Side-chain edits in a minibinder against a Pseudomonas lipoprotein

The target is a lipoprotein from Pseudomonas, with the sequence: MTQRLHFLPILLSGLLVACASDPAPSPVDAPPTAPKPMLEAQSQASHLPAVSGQLLGVAAGAEVELALLVVDARGRPGRSLGSQQLRGDGDALPFELHFEPTALQAGQRLELRARVSHSGRLVQRLIPRTIASQGNQALGELSLVAAP

The starting minibinder has the sequence: NLLYPDIQAMGLREFLRVFRRLFYREEGRRLTRRQVRLAKELYYEAKNGNPWVTKEDIHRLVRGQ

Modelled complex:
């Protein structure tokens, strides 16, 4: 009984042992490959067409959500063919959104839409862009508008 | 945002009151029963299922009805 308590007052020593043996708990526990499943999914999709470009004016730390939507002839947004989440770094933010080529019904179109949130609040959006249903497309630099 | 704070913070009754006012102001006519039905459908789609449906989408869709 008392022997275990003496071992537990080594909590002070246990803290020292943890500090002494691991004063810098592997600073490489930042996972440089943390999105490995994400990277593997993107690699598996690398032969698919992609919509690419750069978003301008995204603040550092802002959360960006991109989606490629099928939109019907009346303009009703439907299912997503792909989506991506990014984080702003304070400058032009590159994106590459892979999507499954799809046969569109008459009057349908693909639209790229984007939303930018900061601290959980929507701050910007992309005016929707029509996207071709097949092939790679580089859109260049895309400006955002304030939201609201 | 035009979509999420307003729709997420509004019940259906408040949304329709605001929407009827804005639609009348922009279009010069009242909503029909069919248009109200569509506006309600799109409100619930935006609130519960499709975060990409905007208030502008709803107005345009209802106008085309």
């Amino acid at each position: 009984m008392t022997q275990r308590l003496h071992f537990l007052p080594i909590l002070l020593s246990g803290l020292l042992v943890a500090c002494a043996s691991d004063p810098a708990p592997s600073p490489v526990d930042a996972p440089p490959t943390a999105p490995k499943p994400m990277l593997e999914a993107q690699s598996q999709a690398s032969h698919l067409p992609a919509v690419s470009g750069q978003l301008l004016g995204v603040a550092a730390g802002a959360e960006v959500e991109l989606a490629l939507l099928v939109v019907d002839a009346r303009g009703r947004p439907g299912r997503s063919l792909g989506s991506q989440q990014l984080r702003g770094d304070g400058d032009a933010l590159p994106f590459e959104l892979h999507f499954e080529p799809t046969a569109l019904q008459a009057g349908q179109r693909l639209e790229l839409r984007a939303r930018v949130s900061h601290s959980g609040r929507l701050v910007q959006r992309l005016i929707p862009r029509t996207i071709a249903s097949q092939g790679n497309q580089a859109l260049g630099e895309l400006s955002l508008v304030a939201a609201p | 945002n035009l979509l999420y704070p307003d729709i997420q913070a509004m019940g259906l009754r408040e949304f329709l009151r605001v929407f009827r006012r804005l639609f009348y102001r922009e279009e010069g006519r009242r909503l029909t029963r069919r248009q109200v039905r569509l506006a309600k459908e799109l409100y619930y789609e935006a609130k519960n299922g499709n975060p990409w449906v905007t208030k502008e989408d709803i107005h345009r869709l209802v106008r085309g009805q």

All structures and binding effects described here are computed, and only experiments could confirm them.

1. The first candidate carries the binder edit p.Leu3Gln, which is predicted to be neutral. Neither leucine nor glutamine at this loop position keeps a contact with the target, so the added polarity probably has nothing to act on. The starting design remains the current lead.

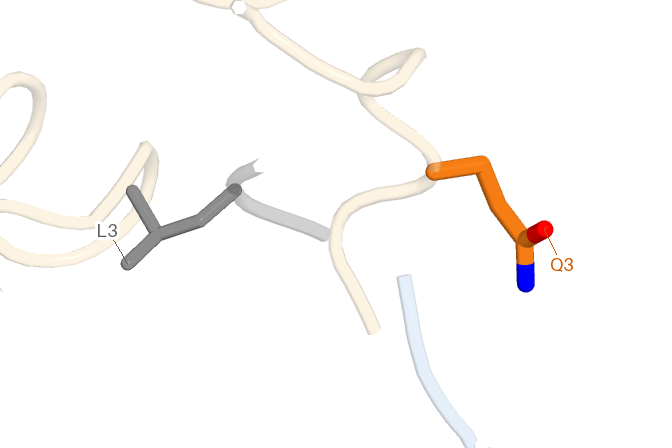
The p.Leu3Gln site, with the old binder laid onto the new pose; close-ups show old side chains in gray, new ones in orange and any nearby target residues in blue. In every panel, a dashed line is a polar contact in that particular model; the description keeps to bonds found in a majority of the models.

2. With p.Leu2Glu, p.Tyr4Lys and p.Trp52Tyr, computed binding goes down sharply, and the binder cannot be placed reliably. Its loop residues Leu2 and Tyr4 have no lasting contacts, whereas Trp52 lies against target strand residues Glu65 to Ala67, Leu69 and Arg113 to Arg115, with a backbone hydrogen bond to Arg113. Losing the broad indole ring is the likeliest cause, although that edit is not isolated.

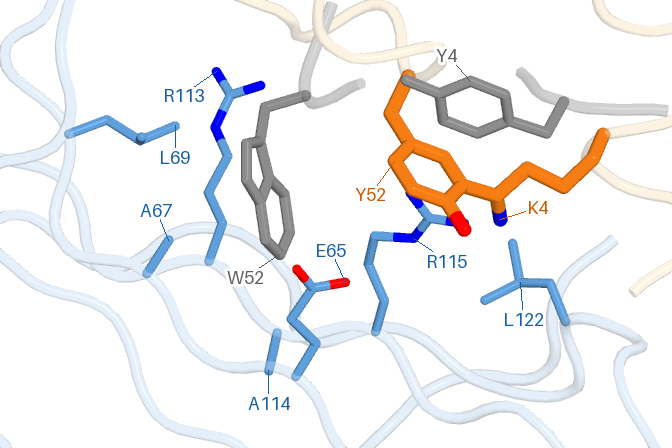
Edits p.Trp52Tyr and p.Tyr4Lys, superposed on the earlier pose, with target residues including Ala67, Leu69, Arg113 and Arg115.

3. The edit p.Glu45Gln leaves computed binding about level and is not kept. In helix 2, Glu45 forms a salt bridge with target Arg76, which the uncharged glutamine only grazes. This charge pair appears dispensable here.

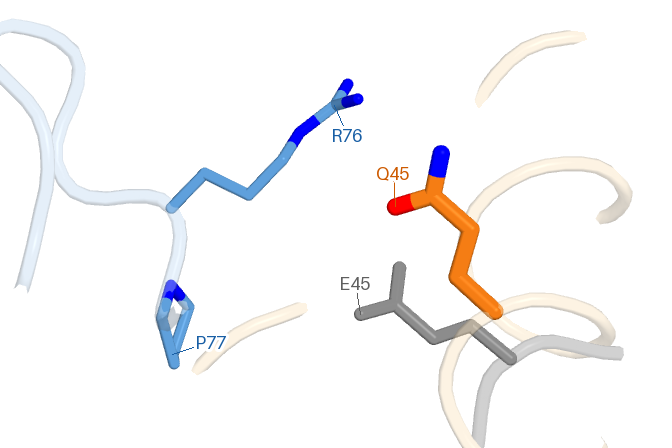
The p.Glu45Gln site beside target Arg76 and Pro77.

4. Next, p.Thr54Asp is predicted to improve binding, and this candidate becomes the current lead. Both side chains at this loop position make only marginal contact with target Arg113. A negative charge near the arginine may help, but the contacts alone do not explain the gain.

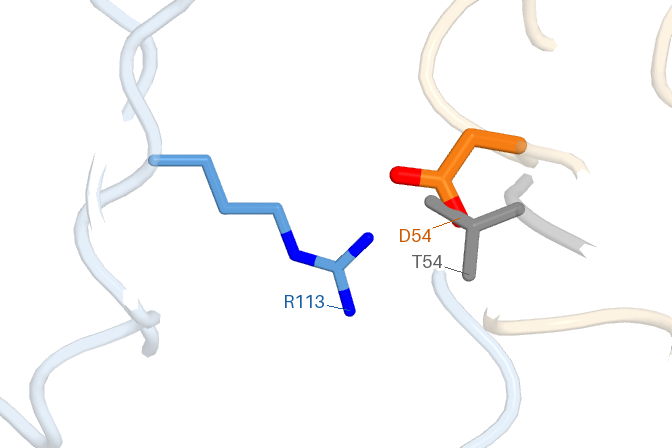
The p.Thr54Asp site beside target Arg113.

5. Pairing p.Val53Leu with p.Glu56His is predicted to be beneficial, and both are carried forward. The longer leucine keeps the binder loop against target Pro77. In helix 3, histidine replaces a salt bridge to target Arg125 with a hydrogen bond and packing. Binder Leu3 also meets target Pro148, while binder Glu41 and Leu42 lose their salt bridge and packing with target Arg76, and binder Asn50 loses a hydrogen bond to the target's Gly78 backbone. Better packing may outweigh these losses, but neither edit can be credited alone.

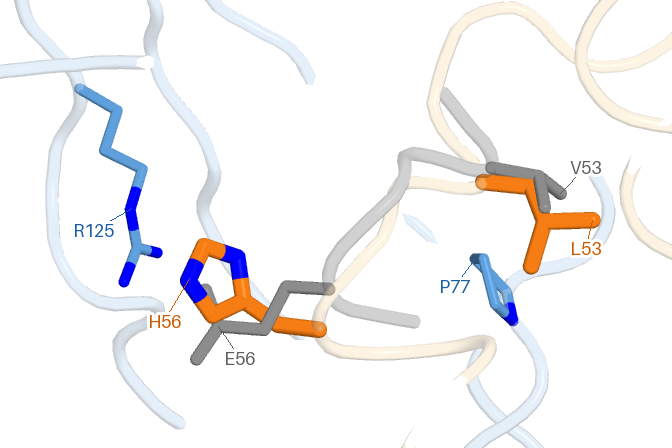
Edits p.Glu56His and p.Val53Leu with target Pro77 and Arg125.

6. Applied to the current lead, p.Leu3Gln is again predicted to be neutral and is set aside. Leucine now rests against target Pro148, and glutamine gives up that contact, suggesting that it contributes little.

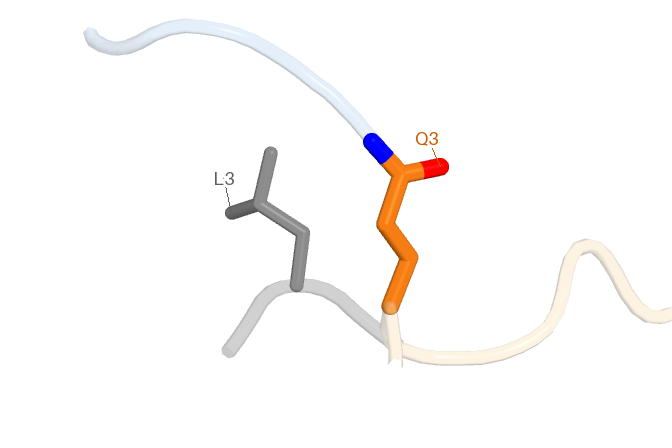
The p.Leu3Gln site, with the old binder superposed on the new pose.

7. The single edit p.Asp57His is predicted to be strongly deleterious, leaving no dependable binding pose. From helix 3, Asp57 sits against target Pro77 and forms a salt bridge with target Arg113. Histidine is bulkier and lacks the negative charge, so it probably disturbs the fit, the charge pairing or both.

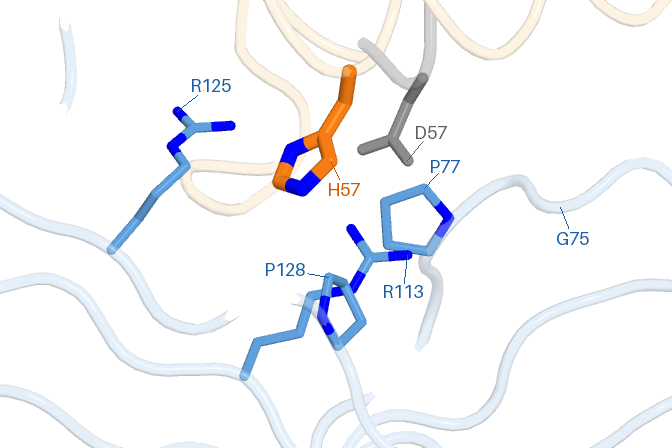
The p.Asp57His site among target Gly75, Pro77, Arg113, Arg125 and Pro128.

8. Under p.Arg20Lys and p.Leu38Tyr, computed binding is essentially unchanged, and the current lead stands. Position 20 in helix 1 has no persistent target contact with either side chain. In helix 2, tyrosine reaches further than leucine but only brushes target Arg76, apparently too lightly to matter.

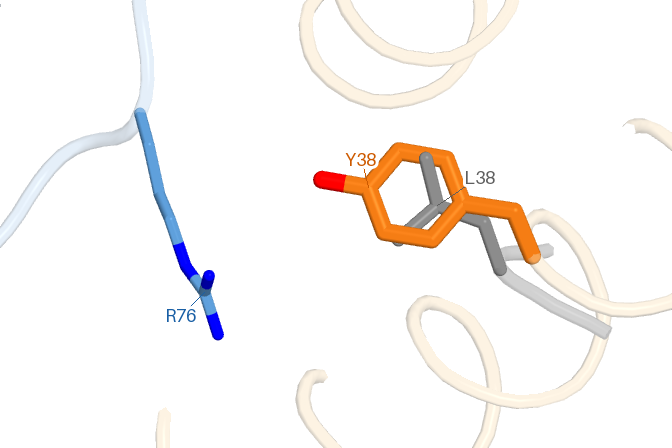
The p.Leu38Tyr site beside target Arg76.

9. When p.Leu3Gln, p.Leu38Tyr and p.Lys55Met are combined, computed binding goes up, and all three enter the current lead. Binder positions 3 and 55 lose their respective close and faint contacts with target Pro148, while Tyr38 skims target Arg74 and Arg76. Target Arg115 gains a salt bridge with binder Asp6 and loses a backbone hydrogen bond with binder Pro51. The benefit may therefore be indirect. Only p.Lys55Met is new, but the edits could be acting together.

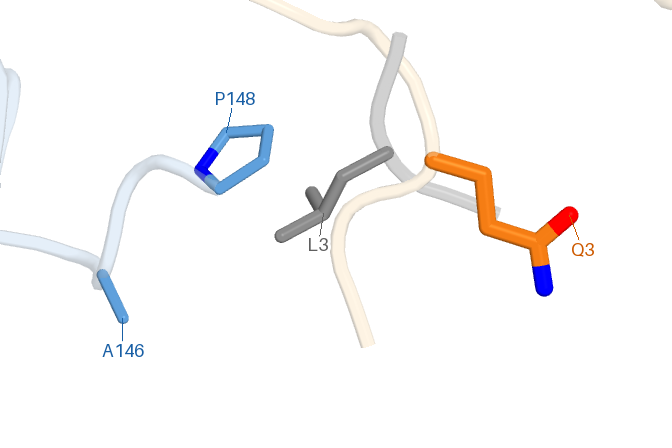
The p.Leu3Gln site with target Ala146 and Pro148.

10. A candidate bearing p.Leu42Met, p.Arg60Met and p.Leu61Met is predicted to bind about as well as the current lead, which is retained. Position 42 loses a faint contact with target Arg76. Replacing Arg60 removes a hydrogen bond to the target's Gly75 backbone, but also a positive charge near target Arg113, and these effects may cancel. Met61 lies against target Gly75 and Arg76 instead of Arg74 and Arg76. Target Arg125 trades packing with binder His56 for a backbone hydrogen bond with binder Tyr4.

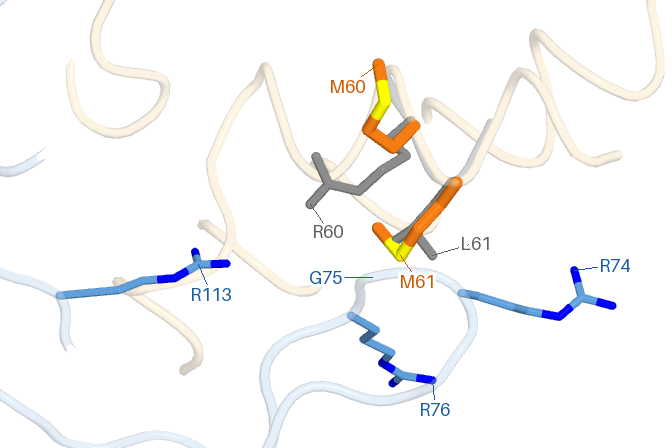
Edits p.Leu61Met and p.Arg60Met with target Arg74, Gly75, Arg76 and Arg113.

11. Together, p.Leu42Tyr and p.Glu45Gln are predicted to impair binding. The glancing contact at position 42 moves from target Arg76 to Arg74, and the salt bridge from position 45 to Arg76 becomes a hydrogen bond, although binder Trp52 gains contact with target Pro77. Since p.Glu45Gln alone is neutral in an earlier background, the bulky tyrosine or the combination may be responsible.

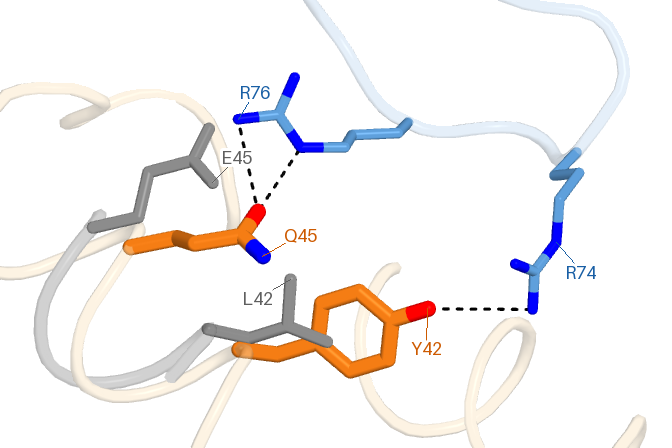
Edits p.Glu45Gln and p.Leu42Tyr with target Arg74 and Arg76.

12. The edits p.Glu45Asp, p.Trp52Phe and p.Leu53His send computed binding down steeply. Each new residue keeps its predecessor's partners, yet the binder shifts: its Asn50 loses a hydrogen bond to the target's Pro77 backbone, and its Leu61 no longer packs against target Arg74. A shorter acid, a smaller ring and a more polar neighbour for Pro77 could each worsen the fit, and their effects cannot be separated.

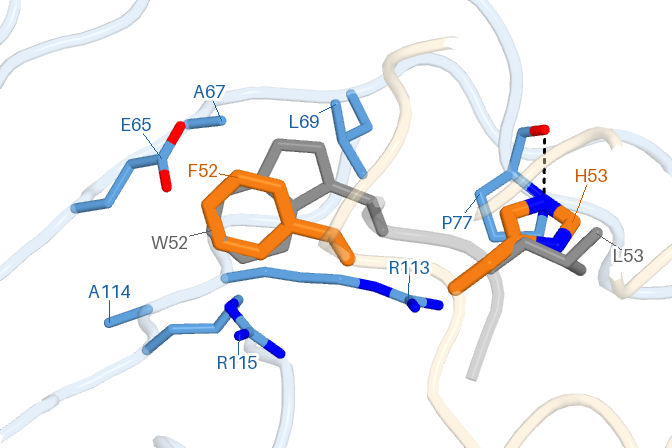
Edits p.Trp52Phe and p.Leu53His with target residues including Ala67, Leu69, Pro77 and Arg113.

13. The loop edit p.Pro5Trp is predicted to be deleterious. Tryptophan settles against target Pro148, which proline hardly reaches, and binder Pro51 regains its backbone hydrogen bond with target Arg115. These added contacts do not explain the decline; proline's rigidity may help to organise the loop.

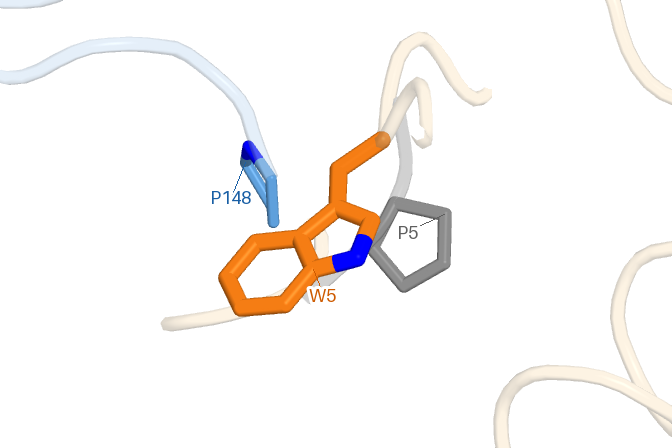
The p.Pro5Trp site beside target Pro148.

14. The charge reversal p.Arg60Glu is predicted to be neutral and is not adopted. It removes both the hydrogen bond to target Gly75 and the like-charge approach to target Arg113, again suggesting offsetting effects. Glutamate finds no stable partner, and binder His56 loses its packing against target Arg125.

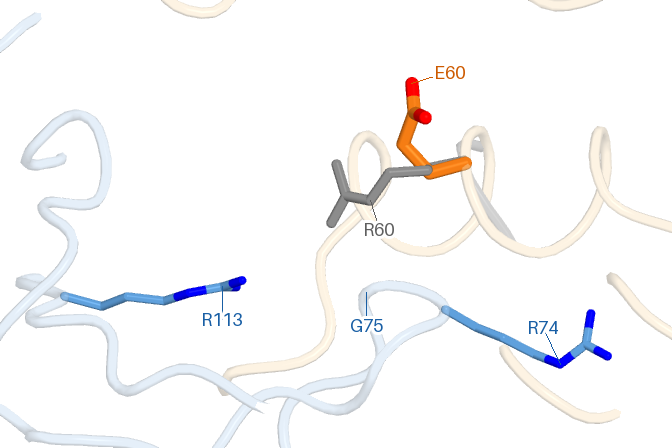
The p.Arg60Glu site with target Arg74, Gly75 and Arg113.

15. In helix 3, p.His56Ile, p.Arg60Phe and p.Leu61Val are predicted to impair binding severely, and no trustworthy complex emerges. Isoleucine and phenylalanine cannot supply side-chain hydrogen bonds to target Arg125 and Gly75, and valine may be too short to cover target Arg74 and Arg76. No single edit can be blamed.

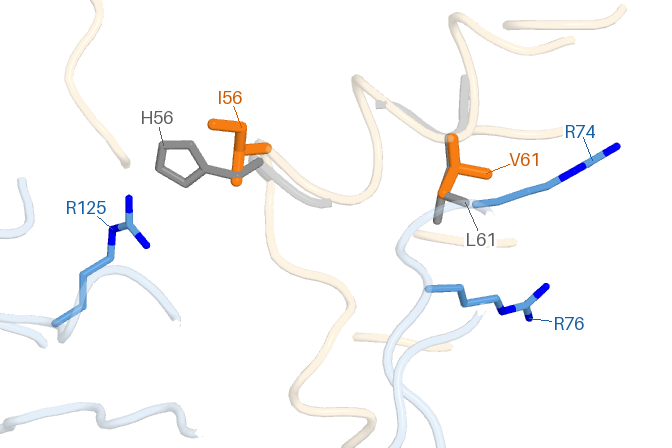
Edits p.Leu61Val and p.His56Ile, superposed on the earlier pose, with target Arg74, Arg76 and Arg125.

16. With p.His56Glu, p.His59Tyr and p.Gly64Ser, computed binding holds steady, and the current lead stays. Position 56 loses its hold on target Arg125, while positions 59 and 64 remain without regular partners. Compensation may come from target Arg113, which gains a salt bridge with binder Asp54 and is no longer close to binder Arg60.

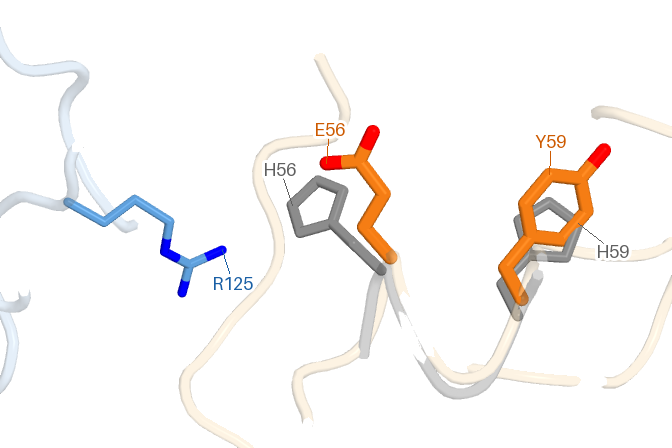
Edits p.His56Glu and p.His59Tyr with target Arg125.

17. Combining p.Asn50Gln, p.His56Ser and p.Arg60Phe is predicted to be highly deleterious, and the binder's placement becomes uncertain. The replaced residues form hydrogen bonds with target Pro77, Arg125 and Gly75, respectively, and disturbing them together may be too costly. Phe60 is shared with candidate 15, making it suspect, but it is never tested alone.

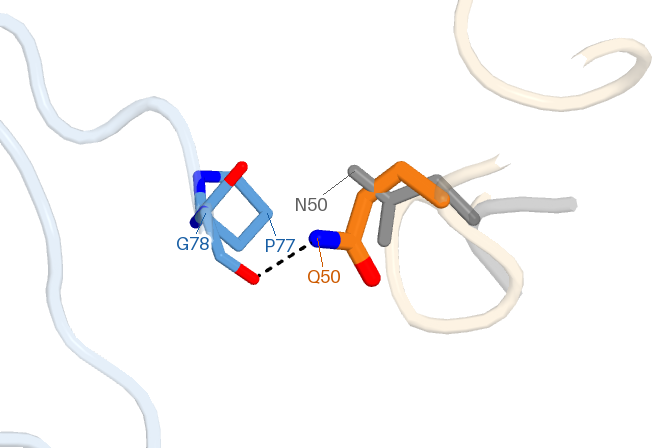
The p.Asn50Gln site with target Pro77 and Gly78.

The best design overall is candidate 9, whose predicted binding is far better than that of the starting design and whose modelled interface is confident. It carries p.Leu3Gln, p.Leu38Tyr, p.Val53Leu, p.Thr54Asp, p.Lys55Met and p.Glu56His.

Its sequence is: NLQYPDIQAMGLREFLRVFRRLFYREEGRRLTRRQVRYAKELYYEAKNGNPWLDMHDIHRLVRGQ

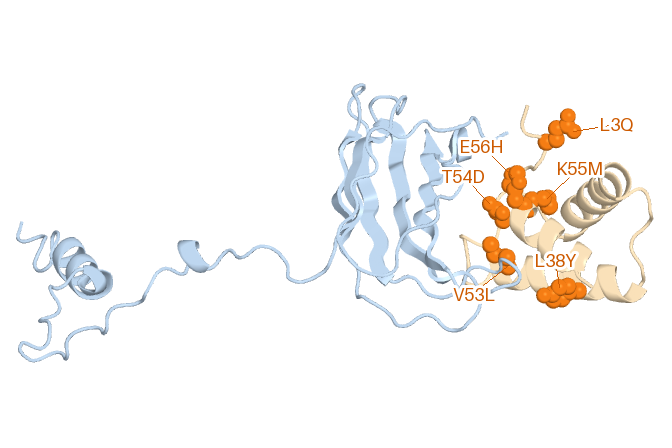
The final complex, with the target in pale blue, the binder in pale orange and side chains that differ from the start as orange spheres.

Against this target, the predictions favor an interface carried by the binder loop around position 52 and by helix 3. Tryptophan at 52 provides a broad ring to cover the target's strands, and aspartate at 57 provides a compact acid beside target Pro77 and Arg113. The case for Asp57 rests on an isolated edit, whereas that for Trp52 comes from its contacts and from combined edits.

Around this core, they favor aspartate at binder position 54, the only edit predicted to help by itself. Less direct evidence supports an aliphatic residue such as leucine at 53, asparagine at 50 to bond with the target backbone, and leucine or methionine at 61 against the target's Arg74 to Arg76 loop. Binder Asp6 pairs with target Arg115, although its contribution is untested. Binder Glu45, His56 and Arg60 each prove replaceable in at least one setting.

The predictions argue against histidine at binder position 57 and tryptophan in place of Pro5. With less certainty, they also disfavor smaller rings at 52, histidine at 53, tyrosine at 42, phenylalanine at 60 and valine at 61, each seen only alongside other edits.